The target was a SAM domain-containing protein from Rhizopus: MEEEFCCNCDSYSKHYEFEGKKQIEVFLDIHDLSQYYDTFINEGFDRILSLLDITESDLISLNVKRGHRRLLQRAIATVRGVPVSTPIIILPY

The starting binder was a nanobody, numbered sequentially along its chain: DVQLVESGGGLVQPGGSLRLSCAASGDINIISPMGWYRQAPGKQRELVATIKYSGKANYADSVKGRFTISRDNAKNTVYLQMNSLRPEDTAVYYCNAIEVDILFIGYNYWGQGTLVTVSS

Predicted structure:
Amino acid sequence: MEEEFCCNCDSYSKHYEFEGKKQIEVFLDIHDLSQYYDTFINEGFDRILSLLDITESDLISLNVKRGHRRLLQRAIATVRGVPVSTPIIILPY
Amino acid sequence: DVQLVESGGGLVQPGGSLRLSCAASGDINIISPMGWYRQAPGKQRELVATIKYSGKANYADSVKGRFTISRDNAKNTVYLQMNSLRPEDTAVYYCNAIEVDILFIGYNYWGQGTLVTVSS
Repeated sequence: MEEEFCCNCDSYSKHYEFEGKKQIEVFLDIHDLSQYYDTFINEGFDRILSLLDITESDLISLNVKRGHRRLLQRAIATVRGVPVSTPIIILPY
Repeated sequence: DVQLVESGGGLVQPGGSLRLSCAASGDINIISPMGWYRQAPGKQRELVATIKYSGKANYADSVKGRFTISRDNAKNTVYLQMNSLRPEDTAVYYCNAIEVDILFIGYNYWGQGTLVTVSS
């Protein structure tokens, strides 16, 4: 989705919406996981909705390092509203 | 709702330095990227530099080696250190920021602009 740029607009120029890949880029960047960007895009994890359902098995098959998998899984839990005080459950499959 | 407040513009002689600041305030989750654009009279607005939340920066070729962008994530503030200024750098400098909500929807904001004049 493209947004028209308004040079004379002040506070109401917030009509910007990320395309799916941009959401993934920003998500990975803020968690210092940008090294996995191309891998995720190439495998079709190019929408935040798809990324939120990624499994441990998916991440293993994509060669995501174990510690990075835990970081990613915590970050996804946060998006889903799970408090940091609540342990995440990692299914082996 | 986010507001961007720029400061640091002014008049400087060629070869001089200025430091621009832009602070974001309001209902902010995360801002990425932040950056600076400039527009000289009679010209199109052009990218000067951007910086991601991680600190990764990108620069226009015309300013590489002379300008340095940085950010303080705790203050939601971006800085542009401008060294070795030239008359061609004369422009209104605009702060730009994308605020990203918890669902990763991005919202674009612009500052009002700060004038930088490089003249003897």

Every structure and every verdict on binding here came from prediction, with nothing measured.

The first mutant, K56R with Y109R, was expected to be a weaker binder than the starting design, which remained the template. Binder K56, in CDR2, had made no lasting contact, while Y109, in CDR3, had rested against target K14. The mutant could not be placed reliably on the target, so repulsion between the new R109 and that lysine was only a possible explanation.

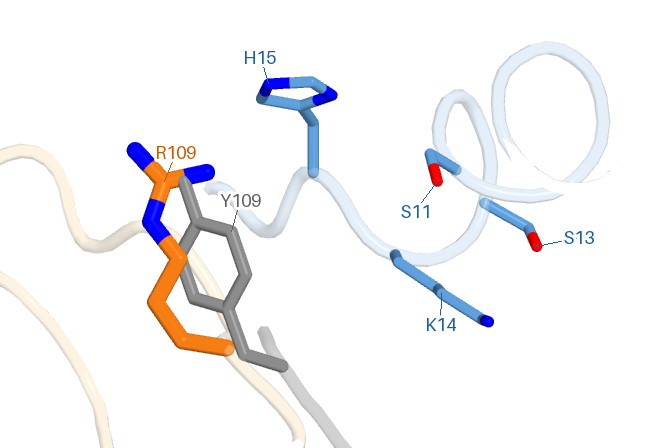
Y109R near target S11, S13, K14 and H15, with the old side chain gray, the new one orange and target residues blue. Throughout, dashed lines are the polar contacts of just the one model drawn; the text goes by what most predictions agree on, which may be fewer bonds.

Combining S32A in CDR1 with I98K in CDR3 was predicted to be harmful. Position 32 touched the target only lightly in either form, but K98 left target F18 for Y16. Other CDR3 contacts rearranged, with binder V100 losing target V26 and F104 losing target V79, which may have outweighed gains elsewhere in the loop.

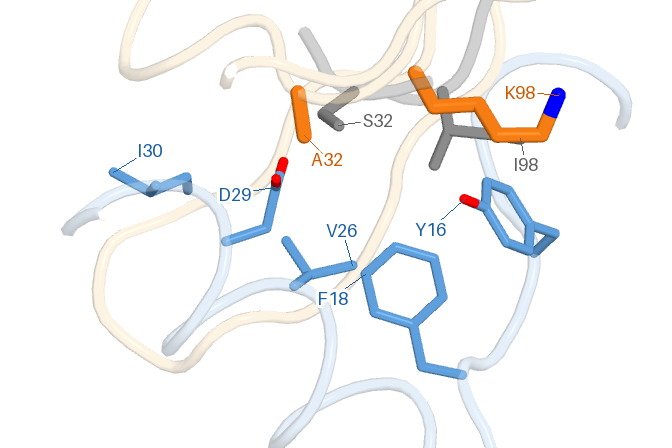
I98K and S32A with target Y16, F18, V26, D29 and I30.

The mutant carrying P33A and I98E was expected to be a stronger binder, and it became the template. Position 33 made no steady contact before or after. E98 kept the contact with target F18 and added a salt bridge to target K22. That charge pairing was the likeliest source of the gain, although an indirect effect of P33A could not be excluded.

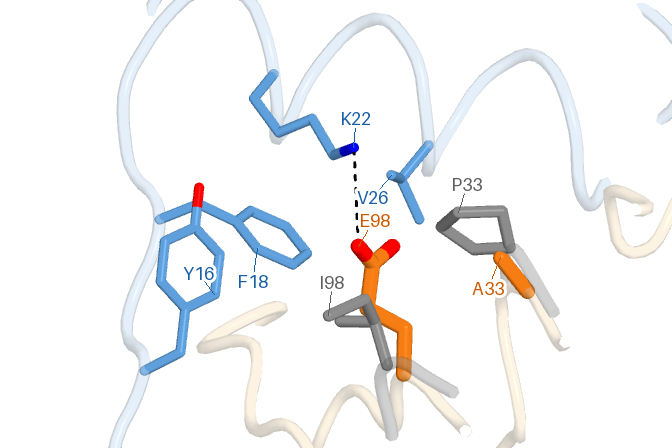
I98E and P33A with target Y16, F18, K22 and V26.

Together, Y53W, F104S and Y107H were expected to hurt. In CDR3, F104 had lain against a hydrophobic patch formed by target V26, F27, I30, I48 and V79, whereas the small, polar serine touched only Q23. The binder shifted, W53 in CDR2 lacked the backbone hydrogen bond to target D29, and H107 lost target K14. Uncovering the patch was probably costly.

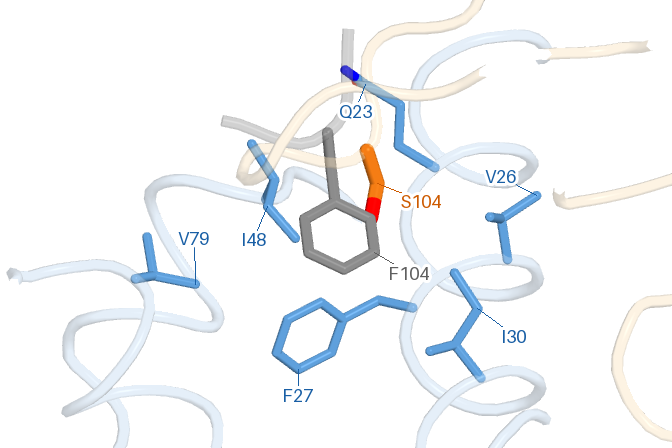
F104S with target Q23, V26, F27, I30, I48 and V79.

A much weaker binder was expected from E98K, I102L and G106S, all in CDR3. Reversing the charge at 98 removed both the salt bridge to target K22 and the contact with F18, plausibly through repulsion between lysines. Positions 102 and 106 had been marginal contacts. The binder also moved, losing the backbone hydrogen bond from F104 to target Q23.

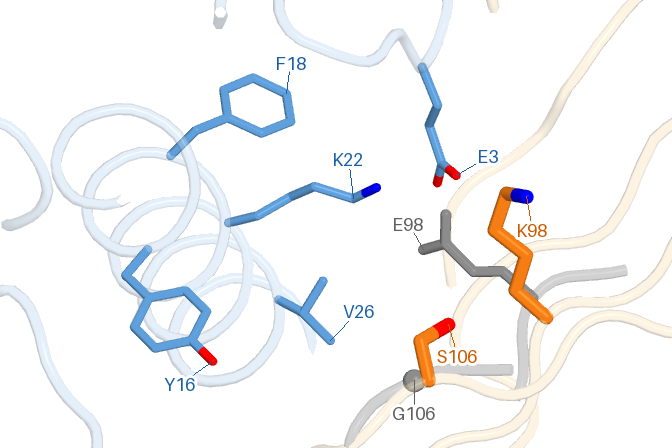
E98K and G106S with target E3, Y16, F18, K22 and V26.

Pairing E98I with Y107V was predicted to be very harmful. The restored isoleucine still met target F18 but could not form a salt bridge with K22. V107 gave up target K14 and only brushed H15 and Y16 as the binder shifted. The result again suggested that the charge at 98 mattered.

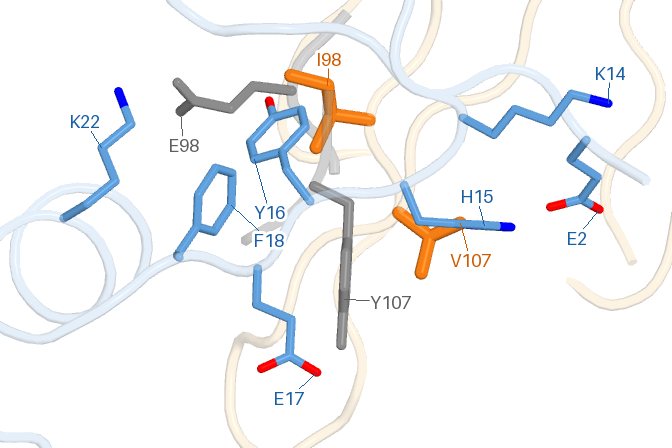
E98I and Y107V with target E2, K14, H15, Y16, E17, F18 and K22.

The swaps I102L, I105T and Y107E were predicted to be harmless, bringing no clear gain, and the template was kept. L102 and T105 only grazed target V79 and Q23, respectively, much as the isoleucines had. In the shifted pose, E107 made no steady contact, so the tyrosine's contact with target K14 appeared dispensable.

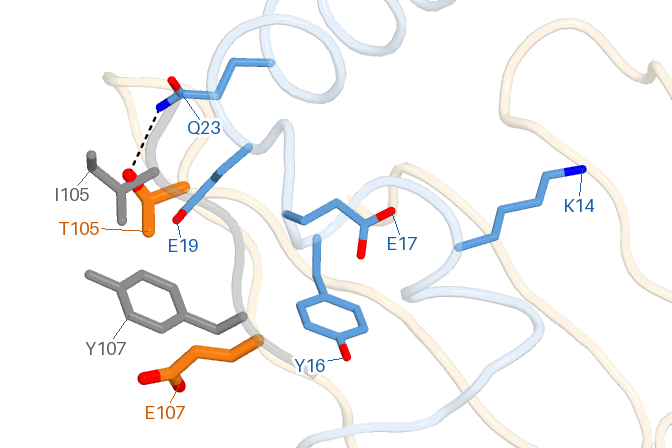
Y107E and I105T with target K14, Y16, E17, E19 and Q23.

Y53E with N108F was expected to hurt badly. Binder Y53 had touched target I30 and hydrogen-bonded through its backbone to D29, while N108, in CDR3, had only skirted the target. No trustworthy pose emerged. A glutamate beside the acidic D29 might have been unfavorable, but there were no new contacts from which to judge.

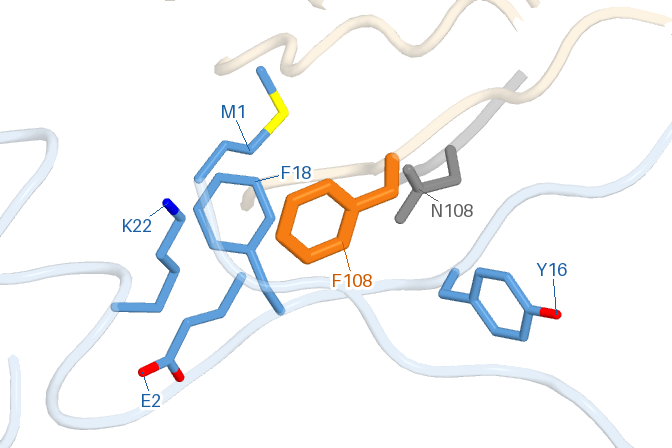
N108F with target M1, E2, Y16, F18 and K22.

The next mutant, V100F with F104M, was expected to be a weaker binder. The larger F100 reached target V26 as well as F18, but M104 lost target I30 and V79 as the binder moved. A flexible methionine seemed to cover the hydrophobic patch less fully than a broad aromatic ring.

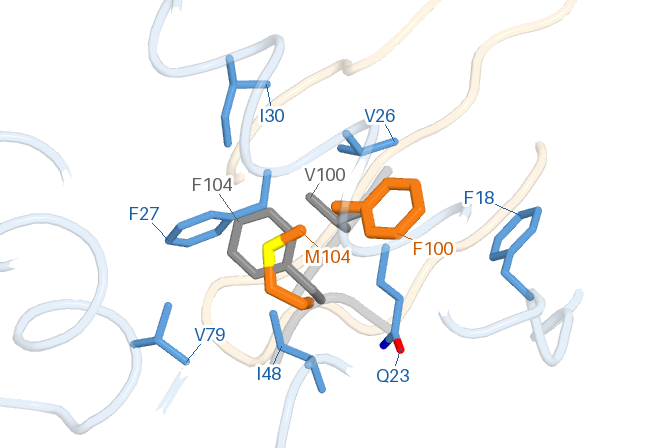
F104M and V100F with target F18, Q23, V26, F27, I30, I48 and V79.

Little change in binding was predicted for I30V with G106S, and the template stood. In CDR1, the shorter V30 still met the target's own I30, and S106 lightly touched target K22. The binder shifted, losing the contacts of E98 and V100 with target F18 and the F104 backbone bond to target Q23, apparently at little net cost.

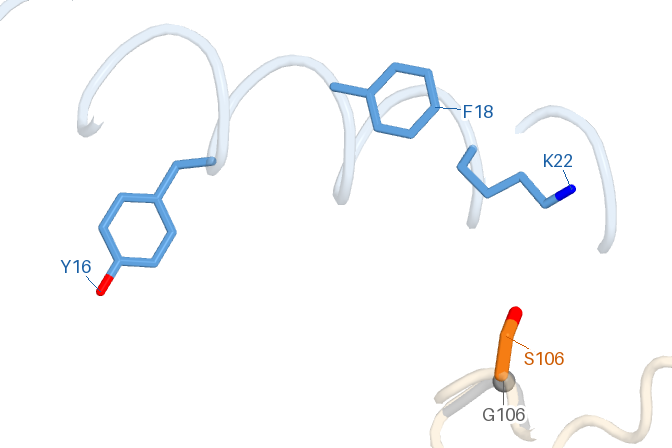
G106S with target Y16, F18 and K22.

Making S32T and N108Y together was predicted to be harmful. T32 sat more firmly against target V26 and I30, Y108 gained target Y16 and F18, and binder Y107 moved from target K14 to H15. These mostly fuller contacts did not explain the result.

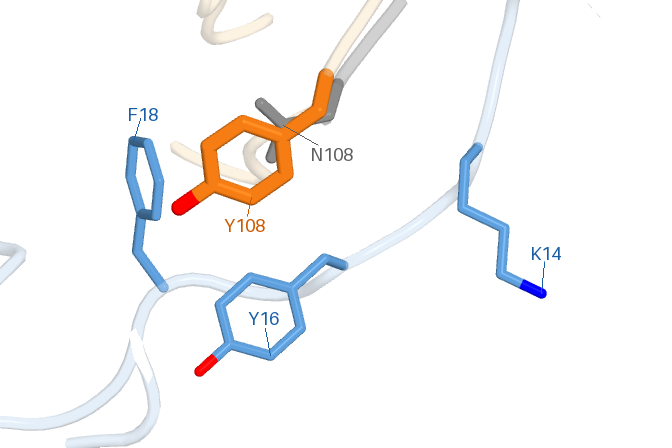
N108Y with target K14, Y16 and F18.

The combination of I30F and Y107E was expected to hurt. Binder F30 still met target I30, while E107 traded target K14 for H15 in a shifted pose. Because Y107E had been tolerated in an earlier mutant, suspicion fell on the bulky ring at 30, although that swap was never tested alone.

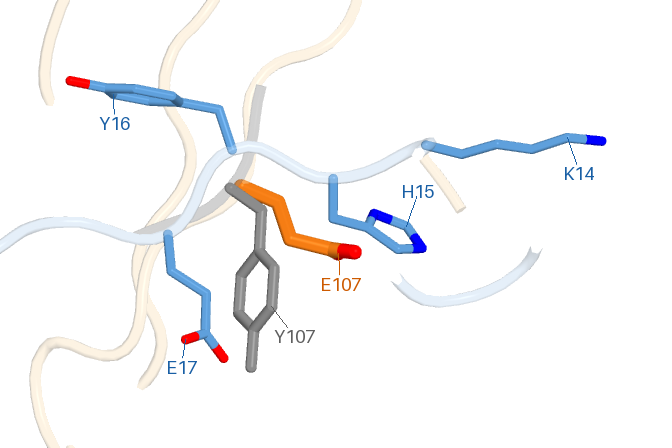
Y107E with target K14, H15, Y16 and E17.

With F104L and N108W, the nanobody was expected to be a weaker binder. L104 kept target F27, I48 and V79 and the backbone bond to Q23, but lost V26 and I30 as the binder moved. W108 gained target F5, Y16 and F18, which apparently did not make up for thinner coverage of the hydrophobic patch.

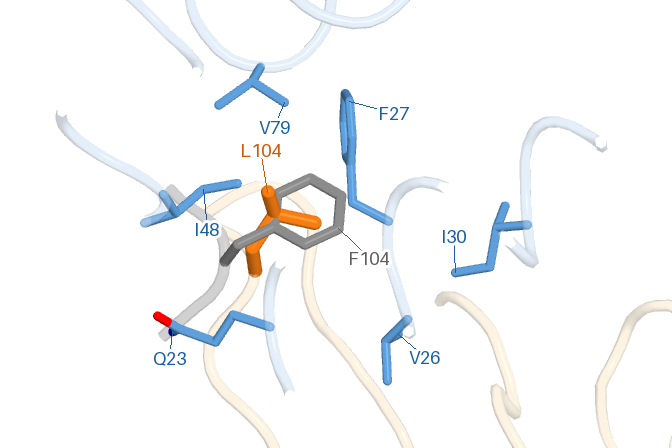
F104L with target Q23, V26, F27, I30, I48 and V79.

The triple swap Y53N, S54L and G106Y was predicted to be severely harmful. In the template, Y53 and S54 had held target D29 through hydrogen bonds, and G106 had lain lightly against target Y16, E17 and F18. The mutant had no dependable pose, leaving both a disrupted CDR2 and crowding at 106 as possible causes.

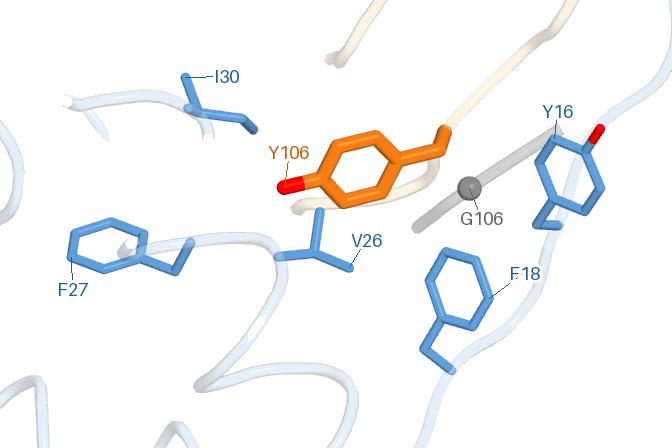
G106Y with target Y16, F18, V26, F27 and I30.

E99N, I105V and G106S, all in CDR3, were together expected to help, and this mutant became the template. Position 99 still made no steady contact, V105 grazed target Q23, and S106 lay lightly against target K22 and V26. As the binder shifted, L103 took over from F104 in forming a backbone hydrogen bond to target Q23, and E98 and V100 left target F18. Since G106S had not brought a gain in earlier mutants, the benefit probably depended on the accompanying swaps.

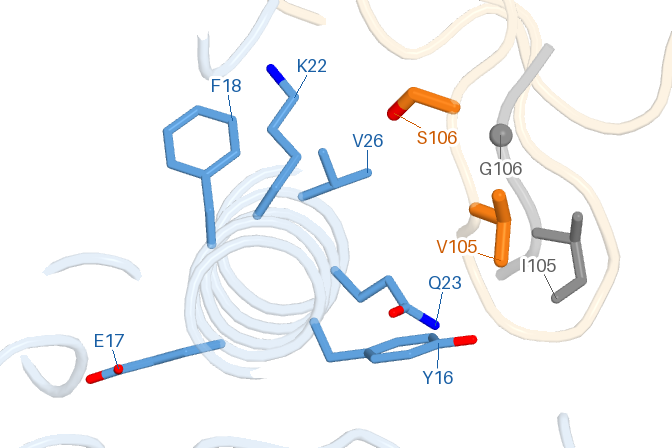
G106S and I105V with target Y16, E17, F18, K22, Q23 and V26.

Adding N29F while reverting with S106G was predicted to be harmful. Position 29, in CDR1, made no steady contact in either form. With glycine back, the binder shifted, E98 and V100 regained target F18, and F104 regained its backbone bond to target Q23. Serine thus seemed to support the newer arrangement, though N29F might have carried a cost of its own.

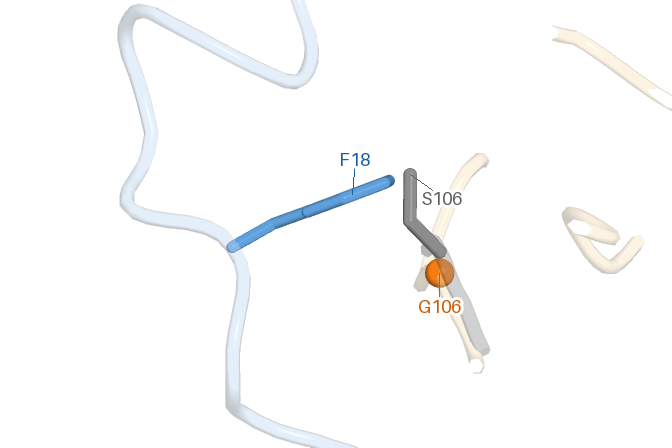
S106G with target F18, the old binder laid onto the new pose.

A stronger binder was expected from V100A with I102Q, and both swaps entered the template. A100 only brushed target V26, where valine had made firmer contact, and Q102 remained as marginal at target V79 as isoleucine had been. The contacts did not account for the gain.

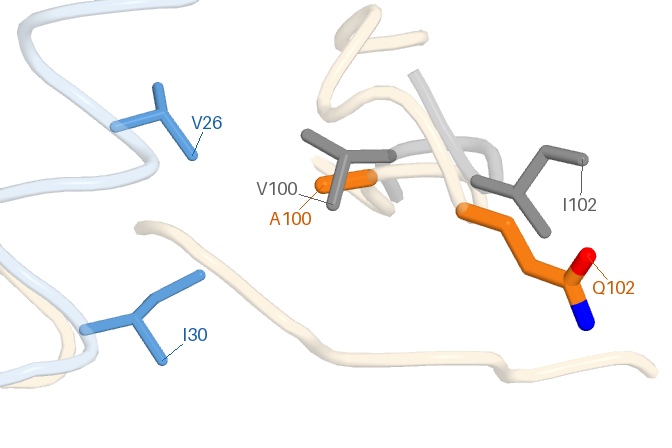
V100A and I102Q with target V26 and I30.

The mutant with S54A, L103I and V105N was expected to be a weaker binder. A54 kept its backbone bond to target D29 but lacked the hydroxyl for a side-chain hydrogen bond. I103 preserved the backbone bond to target Q23, and N105 replaced valine's nonpolar contact with Q23 by a hydrogen bond. Losing the serine hydroxyl was a plausible cause, though it was not isolated.

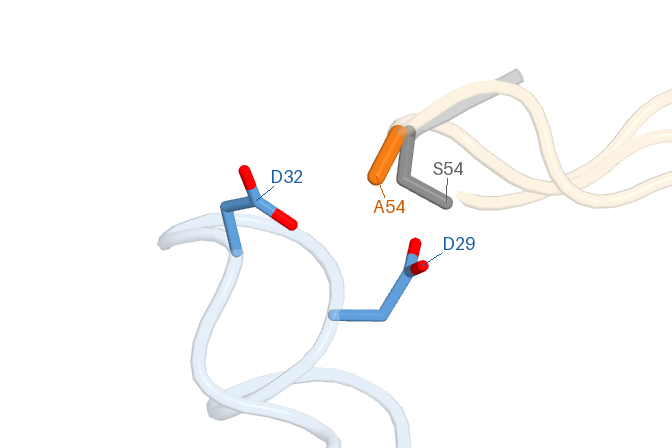
S54A with target D29 and D32.

The best design was therefore the template carrying P33A, I98E, E99N, V100A, I102Q, I105V and G106S. It had a confidently modelled interface and was expected to be a far stronger binder than the starting nanobody.

Its sequence was: DVQLVESGGGLVQPGGSLRLSCAASGDINIISAMGWYRQAPGKQRELVATIKYSGKANYADSVKGRFTISRDNAKNTVYLQMNSLRPEDTAVYYCNAENADQLFVSYNYWGQGTLVTVSS

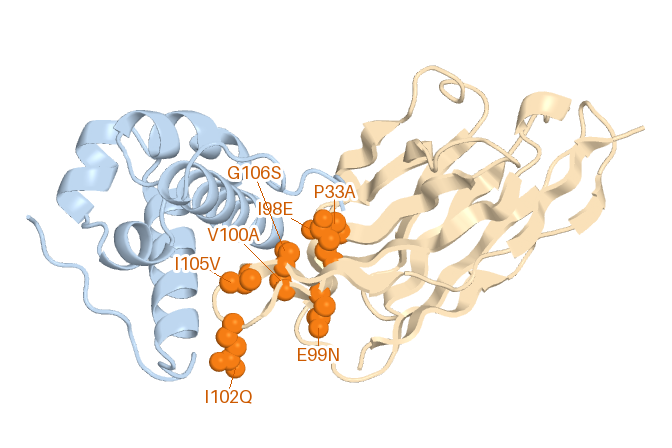
The final complex, with the target pale blue, the binder pale orange and side chains that differ from the start shown as orange spheres.

The predictions favored a binder that covered the target's helical hydrophobic patch (V26, F27, I30, I48 and V79) with phenylalanine at 104 and paired with the charges nearby. Glutamate at 98 suited target K22, and binder K52, never varied, formed a salt bridge with target E25. Binder Y53 and the small, hydroxyl-bearing S54 held target D29, while an aliphatic residue at binder position 30 met target I30. At target Q23, the favored arrangement used the backbone of L103 and the side chain of V105, with serine at 106. Positions 100 and 102 needed no large hydrophobic side chain.

The predictions disfavored mutants that replaced F104 or Y53, put lysine at 98, removed the hydroxyl at 54, or added aromatic bulk at 30, 100, 106 or 108. Because swaps were always made in combination, these preferences remained inferences, but extra contact with target Y16 and F18 was no reliable route to stronger predicted binding.